Side-chain changes in a nanobody designed against a bacterial dioxygenase ferredoxin

The starting design was a 117-residue nanobody that sat on its target mainly through CDR2 and CDR3. The target was the ferredoxin subunit of the bacterial bifunctional 3-phenylpropionate/cinnamic acid dioxygenase. Every structure and outcome here is a prediction, and none rests on a binding measurement.

Target sequence: MSYRVGPADQLPEGEALLVEAKDSGAIEDIAVFHAEDGNFYALQDECTHEVASLSEGWIDGCEVECPLHSSSFDLRTGKVLCMPATKDARTYKVSVVDGNLELDI

Starting nanobody: QVQLVESGGGLVQAGGSLRLSCAASGIILSYNSLAWYRQDPGKQRALVARINRLGYTKYDDSVKGRFTISRDNAKNTVHLQMNSLKPEDTAVYYCNAFNKRELELYWGQGTQVTVSS

Modelled complex:
Amino acid sequence: MSYRVGPADQLPEGEALLVEAKDSGAIEDIAVFHAEDGNFYALQDECTHEVASLSEGWIDGCEVECPLHSSSFDLRTGKVLCMPATKDARTYKVSVVDGNLELDI
Amino acid sequence: QVQLVESGGGLVQAGGSLRLSCAASGIILSYNSLAWYRQDPGKQRALVARINRLGYTKYDDSVKGRFTISRDNAKNTVHLQMNSLKPEDTAVYYCNAFNKRELELYWGQGTQVTVSS
């Protein structure tokens, strides 16, 4: 099932968007990232270490750092890269269709 | 209606300084990530500096140590202090605001910065 998020050109490179579960119908909030490689990626929004929003995190290349701690995740795979987080973040498929971001949920 | 208005551009000698300002109406900038971009003729806009809602900054390598982005949430403005200006800094500079909860991106009209040798 796909969910149309909005125009891809409204999400600048190096920024992220919060897609709330109440709007998408997904089981959780999802962060959609425009990584510095020019591609889009999506992860669960909640950091696996503690309650923090990855969409508020700091993007560096294809990685995101949790806003409250040094935990970081690979945007392409969800793989945890730095402690204190020890669990990978759930990934979601995101694509650009007719100029719009679409999530596979 | 949302409007971002840049000011402070102009002609300056190499080694000089300018302070760019961007004032917003119709939105509250404190909810936004803010940035300055530059555009050279025939090219895409390129990031110069960004400041997020928490005050963390990122700069293009070519301007590190010379430019400082800052935000004044009380006055609903964002600024770019441009020091030690070089001819290669000549471009149109745009301010930018992005709301990550609403997927809203706003641009100013741009201000010309010209640095003579």

Numbering runs sequentially along each chain, without an antibody scheme. From CDR2, R50, R53 and K58 formed salt bridges with target E15, E56 and E36, respectively, while Y56 lay against target W58. S33 of CDR1 hydrogen-bonded to target E15. In CDR3, F98, L103 and L105 covered the target's N-terminal stretch, and K100 paired with target E15 and E56 while its backbone bonded to that of target L18. Each candidate was built on and compared with the best design so far, the parent sequence.

The first candidate, Y56R, was predicted to be beneficial. Arginine kept the tyrosine's packing on target W58 and added a salt bridge to target E65. A guanidinium group can lie against an indole ring while pairing with a carboxylate, which probably suited this spot. Nearby, the binder's R50 traded its bridge to target E15 for one to E36. Y56R entered the parent sequence.

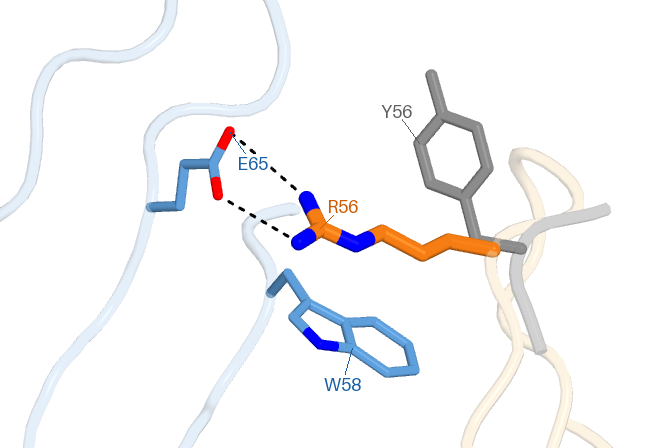
Y56R with target W58 and E65, showing the old side chain in gray, the new one in orange and target residues in blue. Here and below, any dashes link polar atoms that lie close in one sampled model; a bond that most other predictions lack is treated as absent in the text.

With S33V and L54F together, predicted affinity decreased. Valine touched target E15 but could not replace serine's hydrogen bond, and phenylalanine packed on target E56, which leucine had only grazed. Nonpolar groups against carboxylates may have been a poor trade, though the two effects could not be separated.

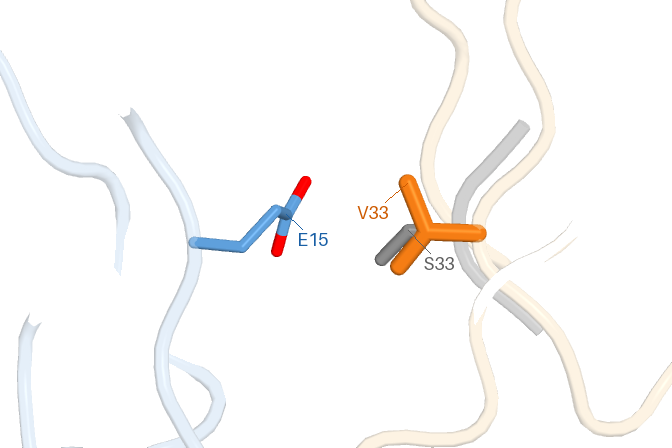
S33V beside target E15.

The pair T57V and R101N underperformed in silico. Binder position 57 hardly reached target W58 with either side chain. Asparagine at 101 gave up the arginine's salt bridge to target E20, and the backbone bond from binder K100 to target L18 disappeared too. The contacts pointed toward a loosened CDR3, without isolating the cause.

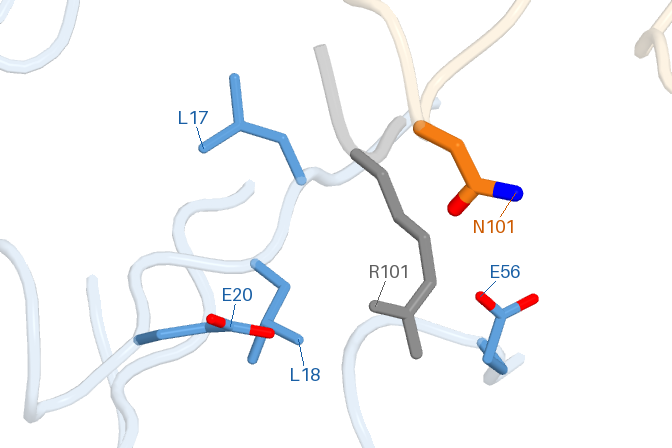
R101N with target L17, L18, E20 and E56.

On its own, T57I was predicted to be neutral, and the parent sequence stayed as it was. Isoleucine, like threonine, only skimmed target W58. Binder R50 swung back from target E36 to E15, suggesting that its choice of partner mattered little.

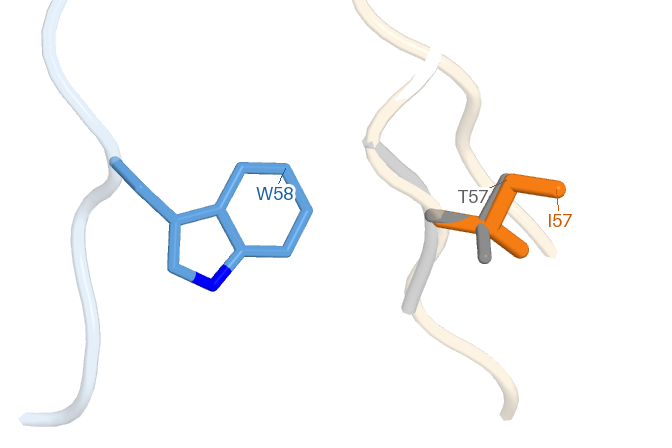
T57I beside target W58.

Predicted binding was weaker with R53H and R56H. The histidines rested on target E56 and W58, respectively, but the salt bridges to target E56 and E65 were gone. Histidine is shorter than arginine and mostly uncharged at neutral pH, so it was probably a poor partner for this acidic surface.

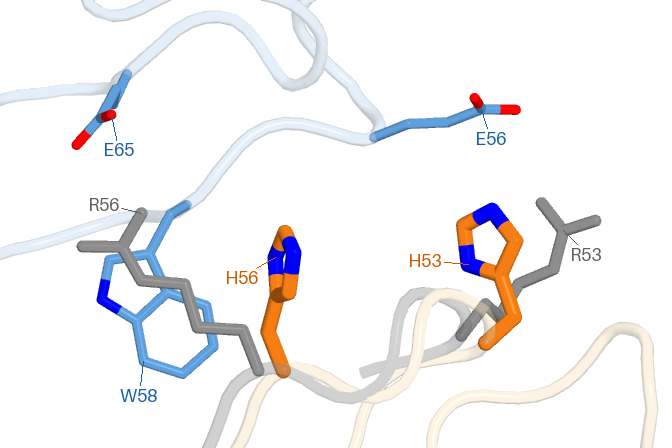
R53H and R56H with target E56, W58 and E65.

L103N was expected to reduce affinity. The leucine had nestled among target V5, G6, Q10, L11 and L17, whereas asparagine merely brushed Q10 and L17. Binder K100 also lost its backbone bond to target L18. A small polar amide apparently could not cover this largely hydrophobic patch.

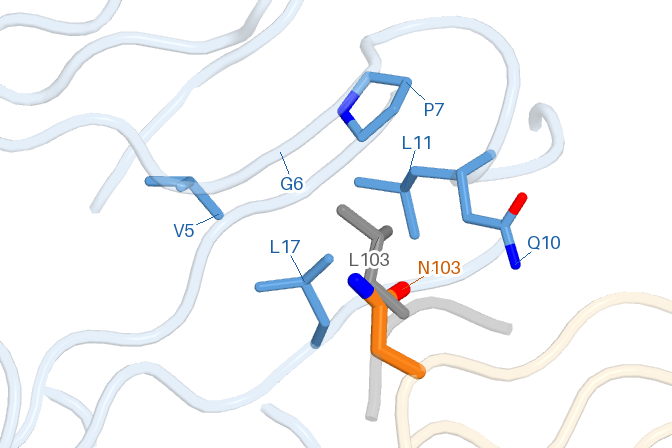
L103N with target V5, G6, P7, Q10, L11 and L17.

Combining R101S with L105F was predicted to be strongly deleterious. In the parent sequence, R101 had bridged to target E20 and L105 had lain on target Q10 and P12. The candidate could not be placed reliably on the target, so there were no trustworthy new contacts to explain the loss.

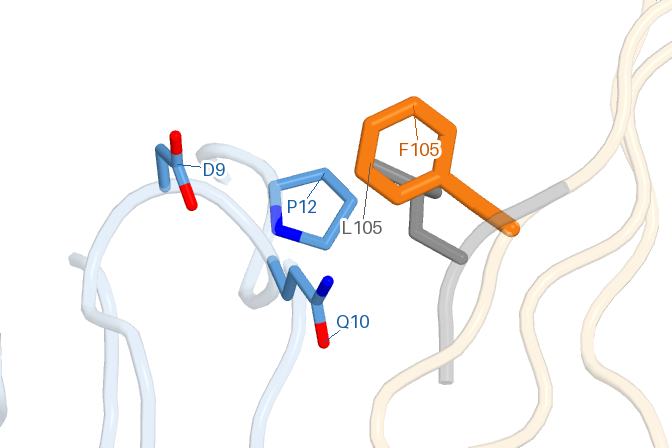
L105F with target D9, Q10 and P12.

For R53Y, predicted affinity decreased. Tyrosine scarcely met target E56, where arginine had formed a salt bridge. CDR3 also lost the backbone bond to target L18 and some packing on target V5 and L11. Together with the histidine candidate, this suggested that binder position 53 needed its positive charge.

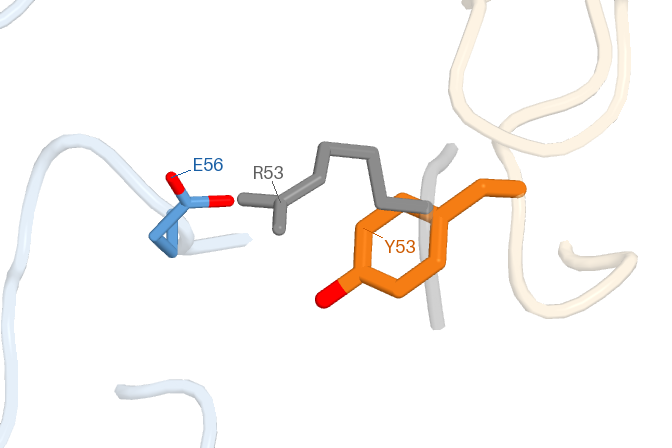
R53Y beside target E56.

The candidate carrying L103F and L105N outperformed the parent sequence in silico. Phenylalanine kept the leucine's contacts and extended to target P7, plausibly filling the hydrophobic patch more completely. Asparagine at 105 exchanged packing on target Q10 and P12 for a hydrogen bond to the Q10 backbone, and binder R101 settled on target L18. Either mutation could have contributed, and both were carried forward.

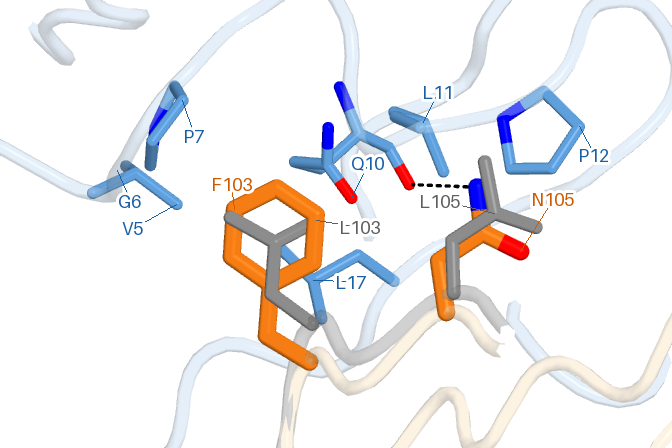
L103F and L105N with target V5, G6, P7, Q10, L11, P12 and L17.

Predicted binding was much weaker with L54Y and R56N. Tyrosine packed on target E56, where leucine had made only a glancing contact with target P67. Asparagine stayed on target W58 but lost the salt bridge to E65. That loss was a likely contributor, although the larger ring at 54 may have added to it.

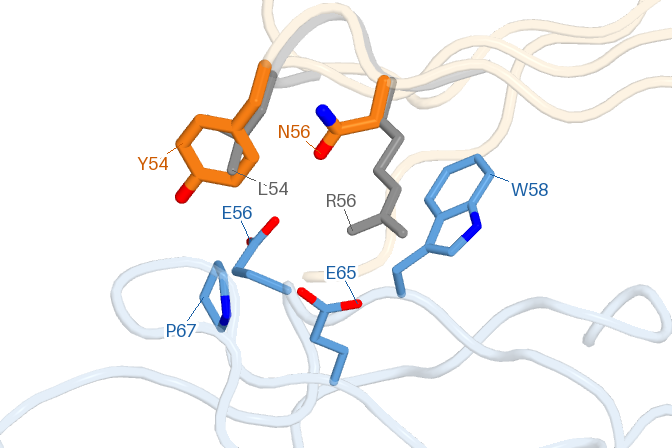
L54Y and R56N with target E56, W58, E65 and P67.

R56Y with T57E underperformed by a wide margin in silico. The restored tyrosine lay on target W58 without bridging to E65, and binder R101 came off target L18. Glutamate at 57 made almost no contact, but the pair replaced a positive charge with a negative one near an acidic surface, which may have been unfavorable even at a distance.

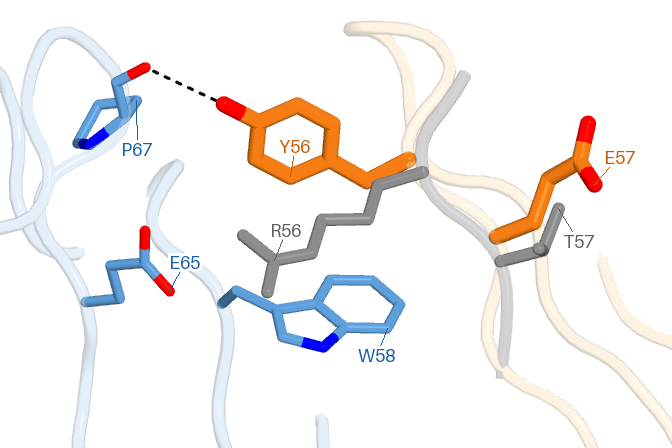
R56Y and T57E with target W58, E65 and P67.

F98I was expected to reduce affinity sharply. Phenylalanine had covered target L11, P12 and E15, and isoleucine kept the latter two while losing L11. Small packing gains elsewhere did not compensate. The contact change was modest for such a drop, but a branched side chain may have been unable to replace the broad, flat ring.

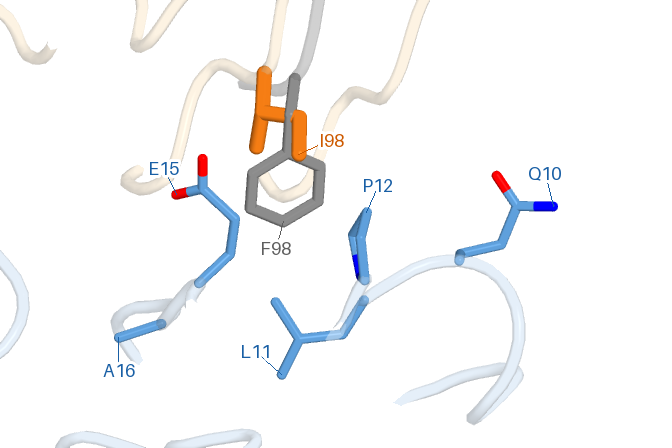
F98I with target Q10, L11, P12, E15 and A16.

When T57I was combined with K100R, predicted affinity increased. Isoleucine again stayed at the fringe of target W58. In this parent sequence, lysine had packed on target E56 without a salt bridge and hydrogen-bonded to the target S55 backbone. Arginine formed that bridge, bonded to S55 itself and preserved the backbone link to target L18. Binder N105 meanwhile swapped its hydrogen bond for packing on target P12. Since T57I had been neutral in an earlier background, K100R was the likelier source of the gain. Both joined the parent sequence.

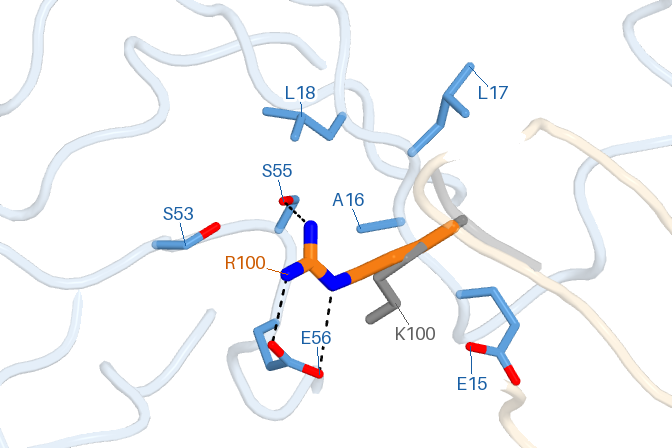
K100R with target E15, A16, L17, L18, S53, S55 and E56.

F98P was predicted to be severely deleterious. No dependable binding arrangement emerged, so the new contacts were unknown. Proline removed the ring that had covered target L11, P12 and E15, and may also have distorted the base of CDR3, since it restricts the backbone and lacks an amide hydrogen.

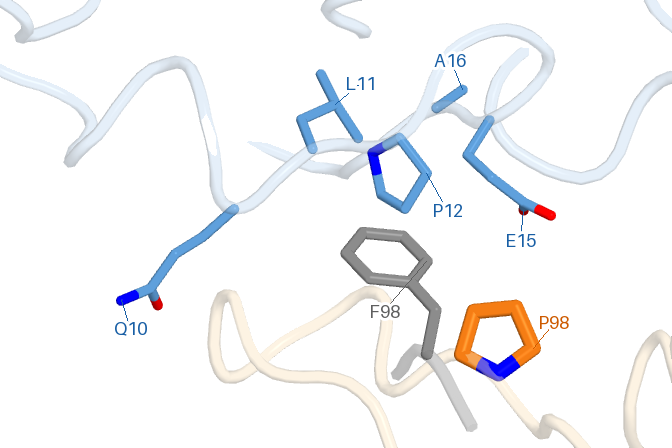
F98P with target Q10, L11, P12, E15 and A16.

R101N and F103L together gave weaker predicted binding. Asparagine hardly touched target L18, on which the arginine had rested, and leucine kept most of the hydrophobic patch but lost target V5. Both mutations thinned the packing of CDR3, so either could have been responsible.

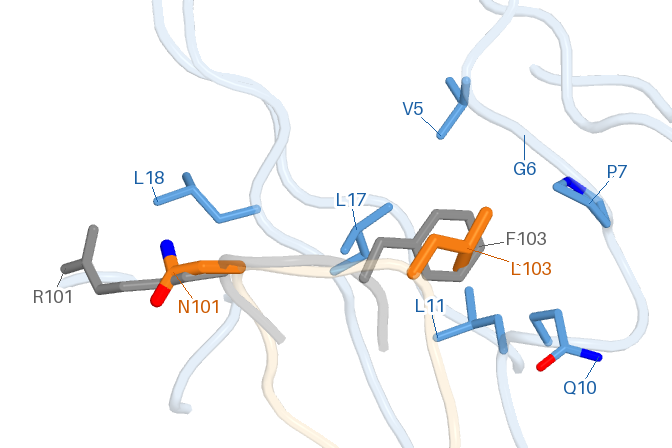
R101N and F103L with target V5, G6, P7, Q10, L11, L17 and L18.

Taken alone, R56Y underperformed in silico. Tyrosine still packed on target W58, but the bridge to target E65 vanished, as did the contact of binder N52 with W58. This mirrored the first candidate and supported the value of the charge. The decline was milder than with T57E alongside, hinting that the glutamate had carried its own cost, although the parent sequences differed.

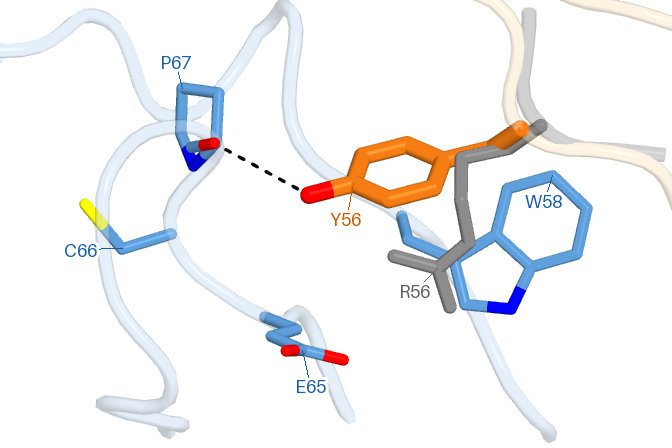
R56Y with target W58, E65, C66 and P67.

With F103Q, predicted affinity decreased steeply. Of the patch that phenylalanine had covered, glutamine retained only target L17. Binder R100 gained a salt bridge to target E15 but lost its backbone bond to L18. As with asparagine here, a polar side chain seemed both to uncover the patch and to unsettle the loop.

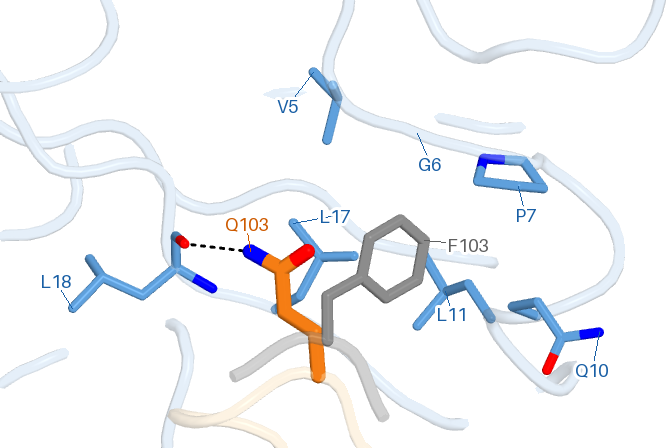
F103Q with target V5, G6, P7, Q10, L11, L17 and L18.

The combination of S33H and R100W was expected to reduce affinity greatly. Histidine touched target E15 without the serine's hydrogen bond. Tryptophan kept the backbone link to target L18 and packed on target S55 and E56, but lost the hydrogen bond to S55 and the salt bridge to E56. Bulk apparently could not substitute for these polar interactions, though each mutation's share was unresolved.

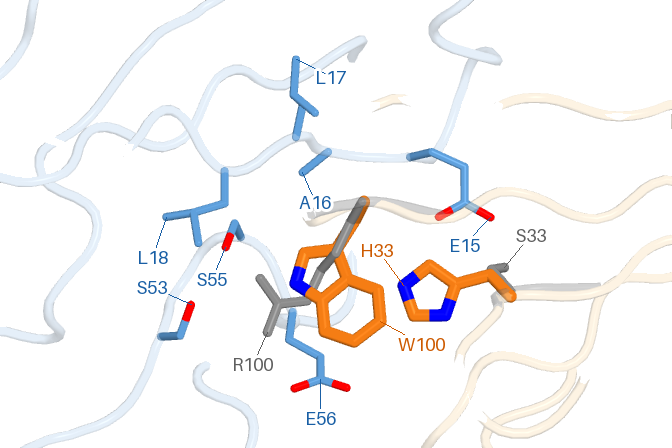
S33H and R100W with target E15, A16, L17, L18, S53, S55 and E56.

The best design overall carried Y56R, T57I, K100R, L103F and L105N. It far outperformed the starting design in silico, and its interface was modelled with confidence.

Final nanobody: QVQLVESGGGLVQAGGSLRLSCAASGIILSYNSLAWYRQDPGKQRALVARINRLGRIKYDDSVKGRFTISRDNAKNTVHLQMNSLKPEDTAVYYCNAFNRREFENYWGQGTQVTVSS

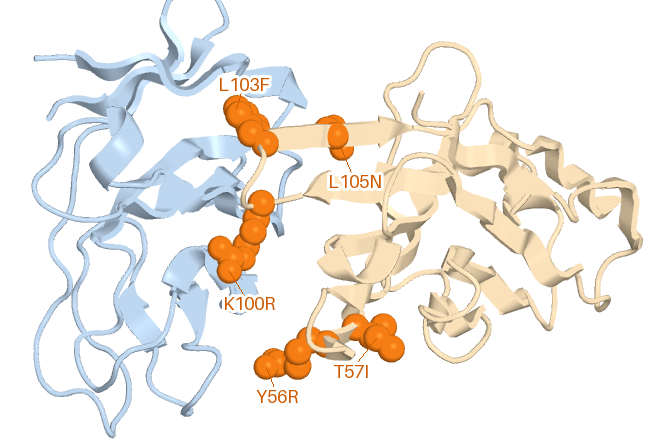
The whole final complex, with the target in pale blue, the binder in pale orange and side chains that differ from the start as orange spheres.

For this target, the predictions favored positive charge across the acidic surface and aromatic cover over the N-terminal patch. On the charged side, that meant arginine at binder 56 to lie on target W58 and reach E65, and arginines at 53 and probably 100 to engage target E56. Binder R50 and K58, never varied, supplied further bridges to target E15, E36 and D60. On the hydrophobic side, the predictions favored phenylalanine at binder 98 over target L11 and P12, and a large nonpolar residue at 103 between target V5 and L17, with phenylalanine probably ahead of leucine.

The evidence for keeping binder S33 bonded to target E15, L54 beside target E56 and P67, and R101 on target L18 came only from paired mutations, as did that for asparagine at 105. Binder position 57 was peripheral and accepted threonine or isoleucine. The predictions argued against removing the CDR2 arginines, placing polar amides at 103, putting isoleucine or proline at 98 and, more tentatively, adding negative charge at 57 or trading polar bonds for bulk at 33 and 100.